User: The target is the HTH-type transcriptional regulator YfmP: MSLYKIDDVAKECGLTKRTIRYYEEIGVMPSPQRTDGGTRLYTREDIDYLKKVVRAKEVLGFSLQELHTYIAMADVLNEQRFDYQQTTEVKDRIEKLTSMDETLGGQLQLIEQKLQSIHAVQAELEDLRERVQNGIQRLQKNEITKHPEDG

The starting minibinder is: SRSLRVFRRLRRQLRRLSREPPSSRTQRRAYRIWKALRRASRKFSNEAVFMAARDAEDAVDDVIDAQGEDPPSADFSEAIAAVERAIVVYGRA

Predicted complex (target, then binder):
């Protein structure tokens, strides 16, 4: 098993070392093993996890706390999948799939909340654009009709 | 005060380490300084003092990481400066 130091992780993930340590501090990333001298040692699994965090933050626009919640649900789902794979009784398999459905629903709810926030901003911009367009039309009409009270 | 005396002691220890070549011994001592800074910073309620202590903690963490790289390096200048800033901020609090 290959172990990596923080500078290698930072380069591969496109992050600063300080950002990686910050993610550890706030719980987004689990604490890595350390040598007696305090050197952080990361596995390939740690790096792959961090890449997923970075991509999710960029694409979904989650806060770091939202990312923590989303990833925690992903861990629960993985545990449920493992447990389901070892279950043979039909009634028990249905119950376990039902639990997995609930966990997936929670993850999708976080995504839906982000989509609603994005749509709200879009609506604000569309409303502003309409007001700007109306202003342009009003000024163009005044330019054409020019001084109707004088005329 | 006791906290200010701790920061001054840690600054002195950092200065001593800065004159030594990188080694596993100097890295372990830097890590002990880091732990002491972390313990000290968690006792502050004053936000400015807390943030200055955290900056010093992070700067020492950089030295630990640099000494763990290949080849190892040791540049304590920012860590010393960060602790000095924490001493100044604490003295004003």
């Amino acid at each position: 098993m290959s172990l990596y130091k923080i500078d290698d992780v930072a380069k591969e993930c496109g992050l600063t070392k300080r950002t990686i340590r910050y993610y550890e501090e706030i719980g987004v990333m689990p604490s890595p093993q350390r040598t007696d001298g305090g050197t952080r040692l990361y596995t390939r699994e740690d790096i792959d996890y961090l890449k997923k965090v970075v991509r999710a933050k960029e694409v979904l626009g989650f806060s770091l706390q939202e990312l923590h919640t989303y990833i925690a649900m992903a861990d629960v789902l993985n545990e449920q999948r493992f447990d389901y794979q070892q279950t043979t009784e039909v009634k028990d398999r249905i119950e376990k799939l039902t639990s997995m459905d609930e966990t997936l629903g929670g993850q999708l709810q976080l995504i839906e909340q982000k989509l609603q926030s994005i749509h709200a901003v879009q609506a604000e911009l569309e409303d502003l654009r309409e007001r700007v367009q109306n202003g342009i039309q009003r000024l163009q009409k005044n330019e054409i009709t020019k001084h109707p009270e004088d005329g | 005060s006791r906290s200010l005396r701790v920061f001054r002691r840690l600054r002195r220890q950092l200065r001593r380490l800065s004159r030594e070549p990188p080694s596993s011994r100097t890295q372990r001592r830097a890590y002990r300084i880091w732990k002491a800074l972390r313990r000290a910073s968690r006792k502050f309620s004053n936000e400015a003092v807390f943030m200055a202590a955290r900056d010093a903690e992070d700067a020492v963490d950089d030295v630990i990481d640099a000494q763990g790289e290949d080849p190892p390096s040791a540049d304590f200048s920012e860590a010393i400066a960060a602790v000095e800033r924490a001493i100044v901020v604490y003295g004003r609090a």

Where does it sit?

Advisor: On a largely basic patch. Aspartates on binder helix 3 face the target's R18, R21 and R40, binder arginines reach its E25, and helix 2 lies against its R34 to T39 stretch. These structures and all effects on binding are presumably sensible computed estimates, not measurements.

User: True or false: compared with the start, R54K/D58S changes binding very little.

Advisor: True, by prediction, so the start stays. On helix 3, lysine keeps position 54's salt bridge to target E25. Serine 58 replaces bridges to target R18 and R21 with a hydrogen bond to R18.

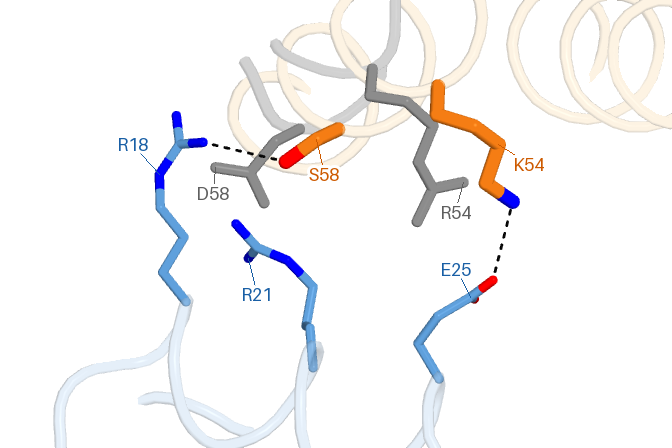
R54K/D58S, with old side chains gray, new ones orange, and target R18, R21 and E25 blue. Each close-up shows one of several predicted models, with close polar atoms joined by dashes; some don't hold up in repeat predictions, and the text doesn't count them.

User: Judge the R28S mutant: does binding drop?

Advisor: No, predicted binding holds steady. The helix 2 arginine rests against target D36, while serine only grazes D36 and G37. That contact seems dispensable in the starting design, which remains the reference.

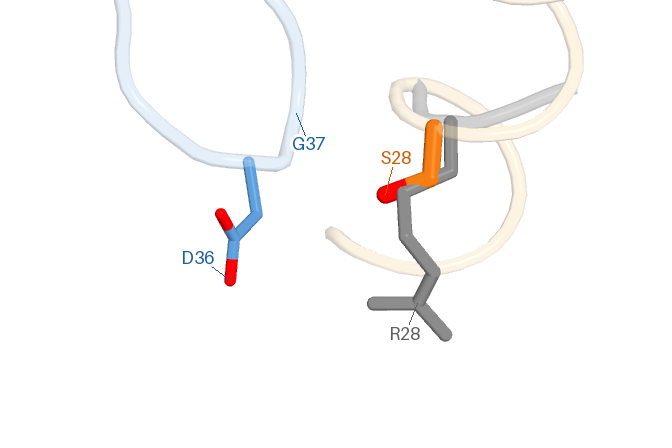
R28S beside target D36 and G37.

User: Could D61F cost the binder some grip?

Advisor: Yes, the modelled grip loosens greatly. Binder D61, on helix 3, forms salt bridges with target R21 and R40, which a bulky, uncharged ring cannot make. That is the likely cause, though the mutant cannot be placed reliably.

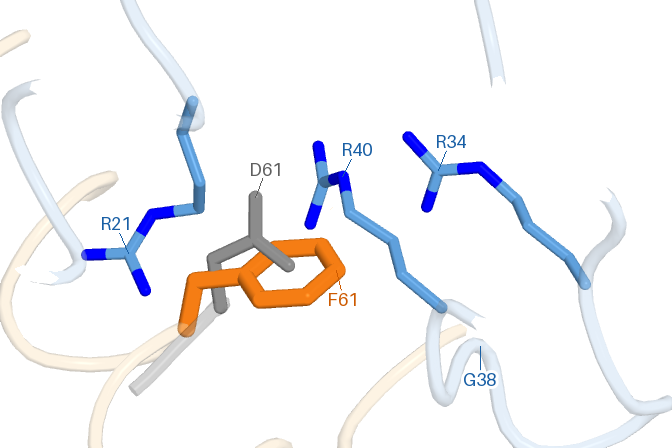
D61F among target R21, R34, G38 and R40.

User: Does D58T/D65G give the target a stronger partner?

Advisor: No, a weaker one is predicted. Binder D58 pairs with target R18 and R21, while binder D65 pairs with R21 and R40 and touches I6. Removing these helix 3 charges plausibly hurts, but the mutant's placement is uncertain, and neither substitution can be blamed alone.

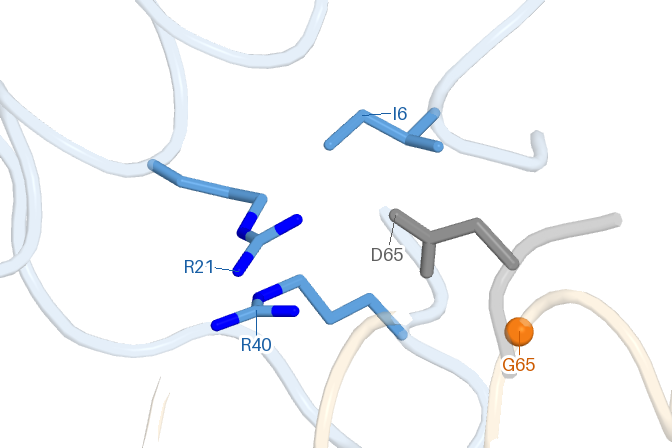
D65G near target I6, R21 and R40.

User: Would the binder bind better or worse after Y31T?

Advisor: Neither; predicted binding is similar, so the start stays. On helix 2, tyrosine covers target R34, G37 and G38, whereas threonine hydrogen-bonds to G37's backbone. Binder R28 gains contact with G37, perhaps helping offset the loss of binder D58's salt bridges and binder I64's contact with G38.

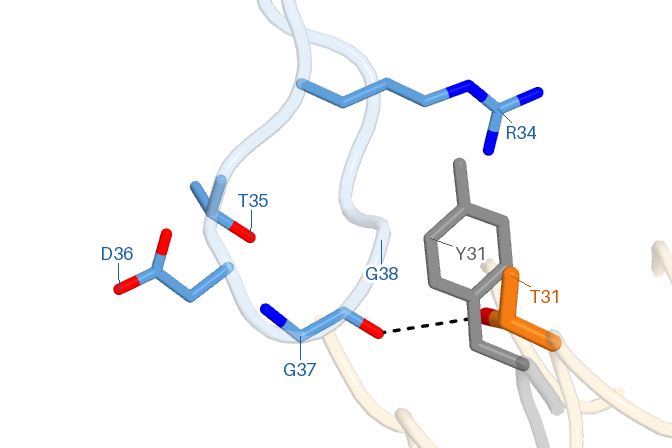
Y31T along target R34 to G38.

User: What's S24L/E57M likely to do to binding?

Advisor: A large improvement is predicted, making this the best design so far. Neither original residue contacts the target consistently. Now L24 on helix 2 brushes target G37, and M57 on helix 3 brushes target E25. Binder D62 gains a bridge to target K17, while binder D65 loses target I6 and R40. Removing a negative charge near E25 may help, but the substitutions' contributions cannot be separated.

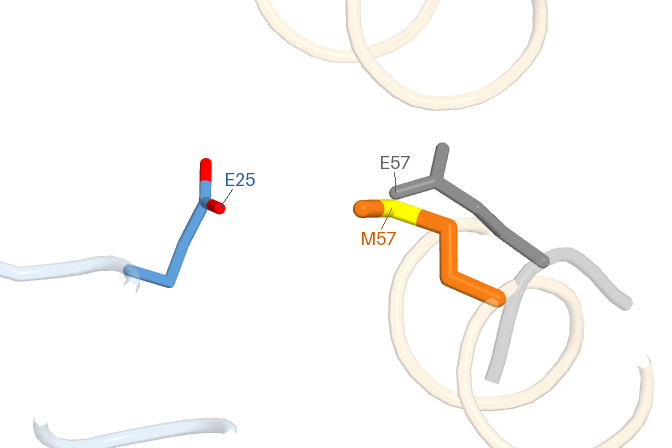
E57M beside target E25.

User: True or false: added to that design, Q27N changes binding very little.

Advisor: False; predicted binding deteriorates. This helix 2 position still touches target G37 but loses its hydrogen bond to T39, presumably because asparagine is shorter. New contacts from binder I64 and D65 apparently do not compensate.

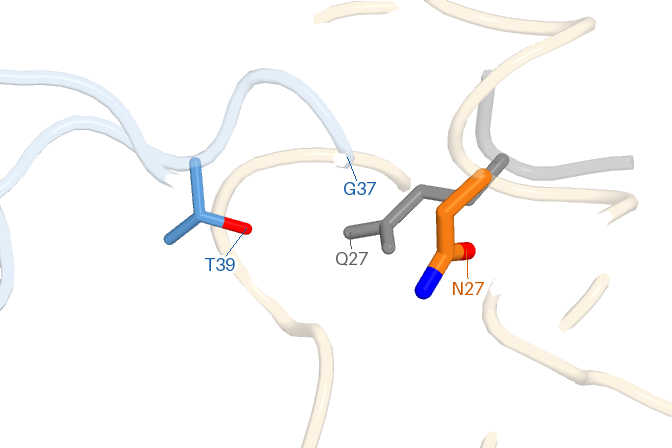
Q27N near target G37 and T39.

User: Judge the D55Q mutant: does binding drop?

Advisor: Yes, it is expected to drop. The helix 3 aspartate forms a salt bridge with target R18, while neutral glutamine finds no lasting partner, suggesting that the charge matters.

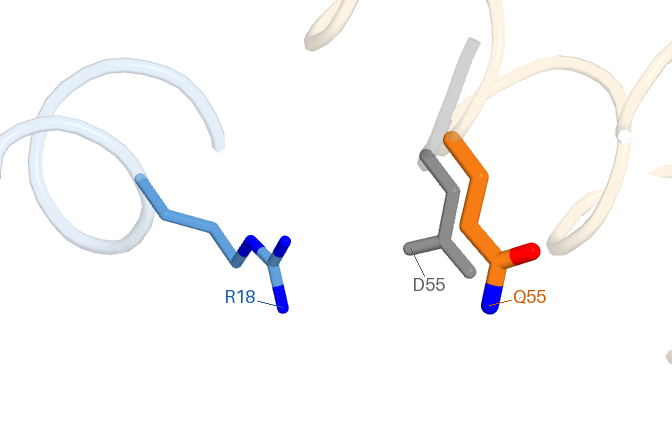
D55Q beside target R18.

User: Could A40E/D58S cost some grip?

Advisor: Yes, the computed grip loosens. Serine 58 hydrogen-bonds to target R21 but gives up the bridges to R18 and R21. Position 40, on helix 2, has no regular target contact either way. Since D58S is tolerated alongside R54K in the starting design, it cannot simply take the blame.

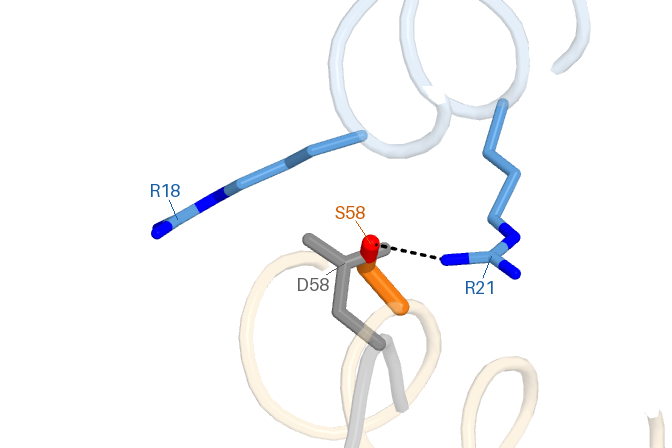
D58S with target R18 and R21.

User: Does Y31R make a stronger partner than the best design so far?

Advisor: No, a weaker one, by prediction. Arginine keeps tyrosine's contact with target R34 and G38 but loses G37 and puts positive charge beside R34. Binder Q27, R28 and R38 also lose polar contacts. With threonine tolerated in the starting design, repulsion seems a likelier cause than the missing ring.

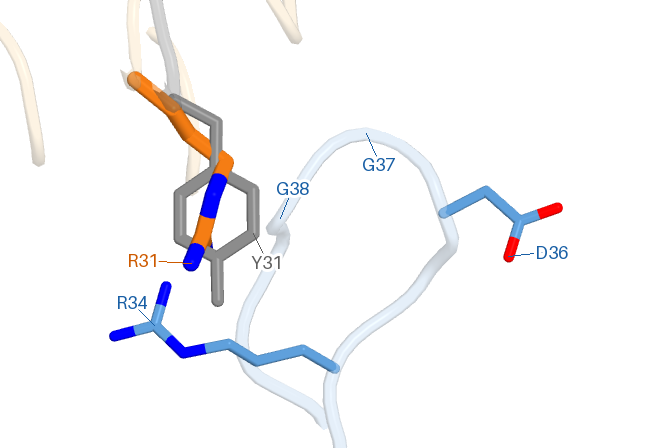
Y31R against target R34, D36, G37 and G38.

User: Would binding be better or worse after M57R/D62R?

Advisor: Far worse, the prediction suggests. Arginine 57 turns a light touch on target E25 into a salt bridge, but binder R38 and R42 lose theirs to it. Reversing position 62's charge removes bridges to target K17 and R21. Extra positive charge probably suits this basic patch poorly, though neither substitution is isolated.

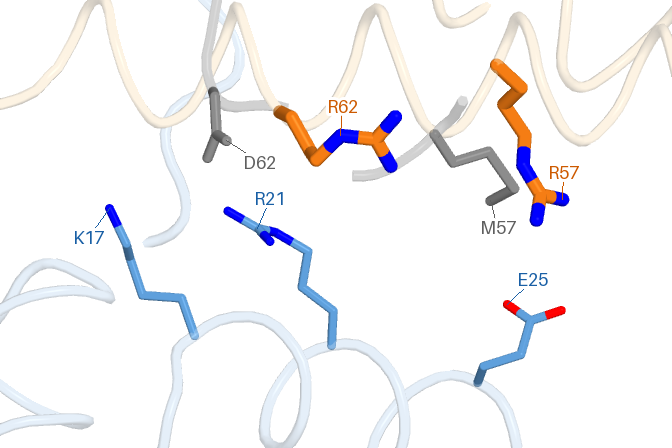
M57R/D62R with target K17, R21 and E25.

User: What's R2S likely to do?

Advisor: Likely nothing to predicted binding, and it is not kept. Neither arginine nor serine engages the target from this helix 1 position.

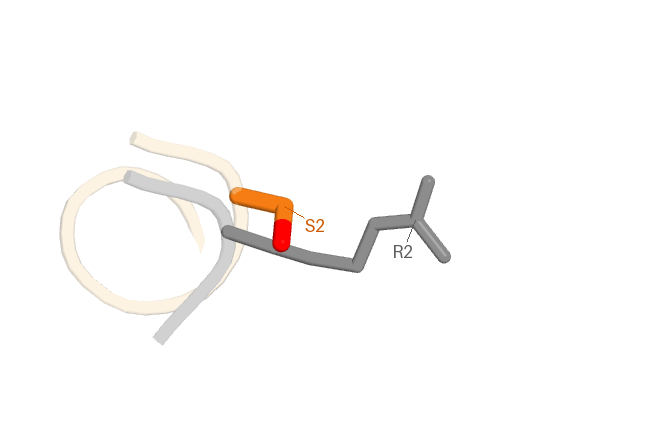
R2S, with no target residue close enough to draw.

User: True or false: Y31R/D61E changes binding very little.

Advisor: False; modelled binding deteriorates sharply. Arginine 31 again sits near target R34, and the longer glutamate 61 keeps the bridge to target R40 but loses that to R21. Binder R28, R38 and R42 lose bridges too. This fares worse than Y31R alone, suggesting that length matters at 61, at least in this combination.

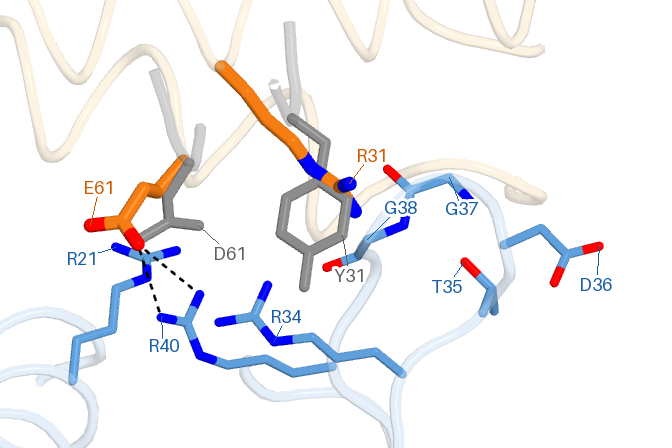
Y31R/D61E near target R21, R34 to G38, and R40.

User: Judge the R28M mutant: does binding drop?

Advisor: Yes, predicted binding drops. In the best design so far, binder R28 forms a salt bridge with target D36. Methionine only skims D36 and G37, and binder R42 loses its bridge to target E25. The start lacks the D36 bridge, which may explain why it tolerates R28S.

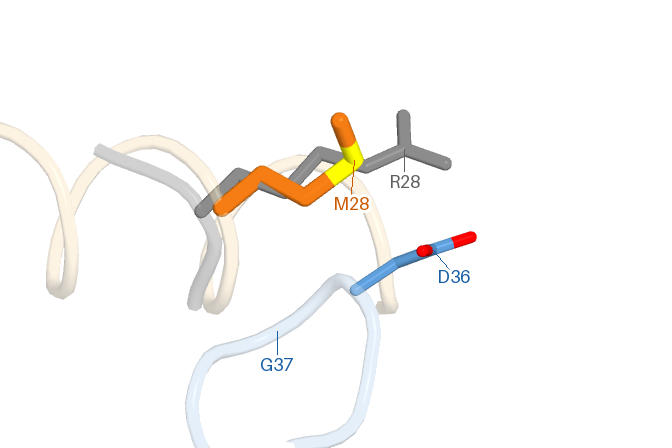
R28M beside target D36 and G37.

User: Could R54F cost the binder some grip?

Advisor: No, the modelled grip tightens, and this becomes the best design so far. Arginine here only leans on target E25, whereas phenylalanine nestles among R18, R21, Y22 and E25. Binder M51 also meets Y22, although binder D58 loses its R18 bridge. The ring probably suits the tyrosine and the nonpolar stems of those charged side chains.

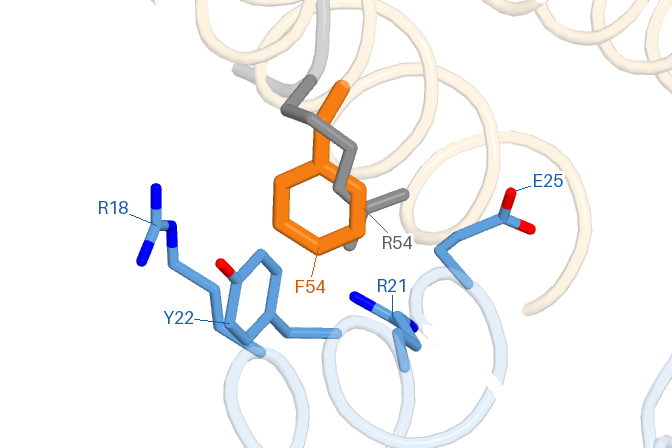
R54F among target R18, R21, Y22 and E25.

User: Does adding L10A give the target a stronger partner?

Advisor: No, an equivalent one is expected, so leucine stays. On helix 1, neither side chain makes sustained contact with the target.

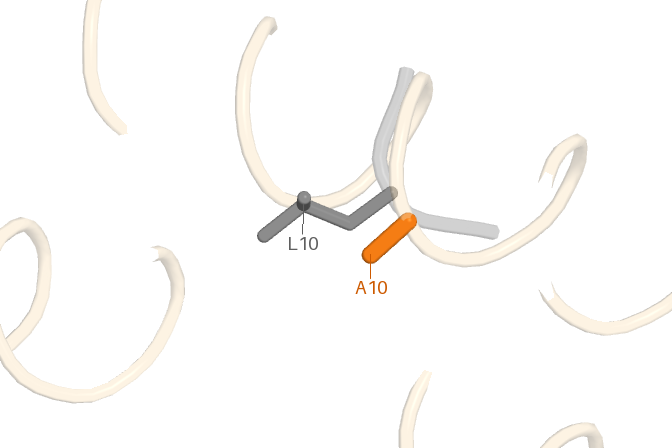
L10A, with no target residue near enough to show.

User: Would binding be better or worse after I64S?

Advisor: Worse, as computed. The helix 3 isoleucine lies against target G38; with serine, that contact gives way to a backbone hydrogen bond with target T39. Binder Q27 loses its own bond to T39, although binder D58 and D65 gain contacts. Glycine leaves backbone exposed, which a larger nonpolar side chain probably covers better.

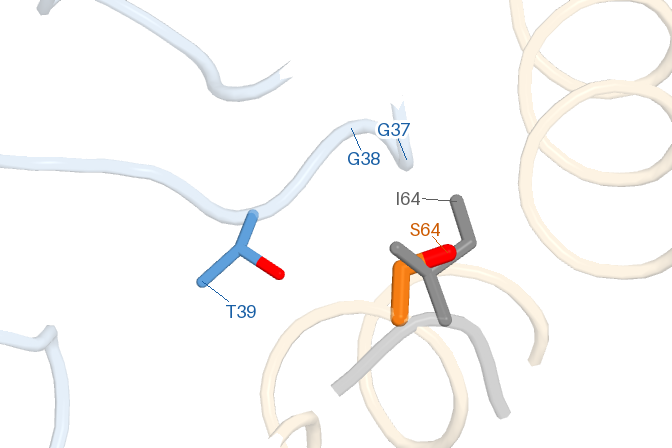
I64S beside target G37, G38 and T39.

User: Which design comes out best overall?

Advisor: S24L/R54F/E57M, with a confidently modelled interface and far better predicted binding than the start: SRSLRVFRRLRRQLRRLSREPPSLRTQRRAYRIWKALRRASRKFSNEAVFMAAFDAMDAVDDVIDAQGEDPPSADFSEAIAAVERAIVVYGRA

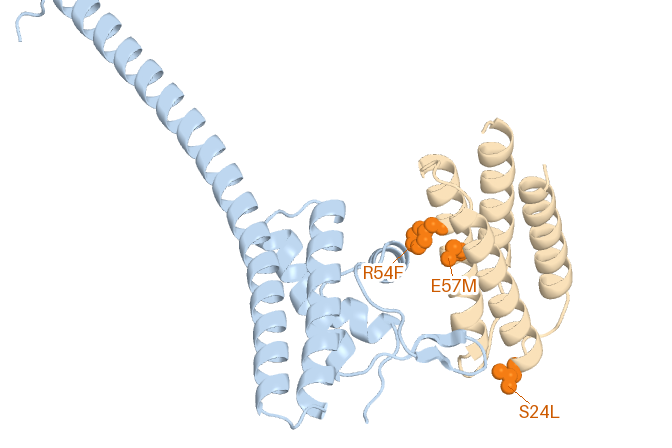
The final complex, with the target pale blue, the binder pale orange, and side chains that differ from the start as orange spheres.

User: What does this target want from a binder?

Advisor: The predictions favor an acidic face on helix 3: D55 toward target R18, D61 toward target R21, R34 and R40, and D62 toward target K17 and R21, with binder D58 and D65 also pairing with R21. The evidence is clearest for D55 and D61, as the others change only in combination. They also favor nonpolar side chains among those charges: phenylalanine at 54 by target Y22, isoleucine at 64 over target G38, and binder L24 and M57, supported only as a pair.

On helix 2, they favor glutamine at 27 reaching target T39, arginine at 28 for target D36, and an uncharged residue at 31. Binder R38 and R42 pair with target E25, though neither is varied directly.

They argue against positive charge beside target R34, arginines at 57 and 62 together, a bulky neutral residue at 61, and shortening 27 to asparagine or 64 to serine.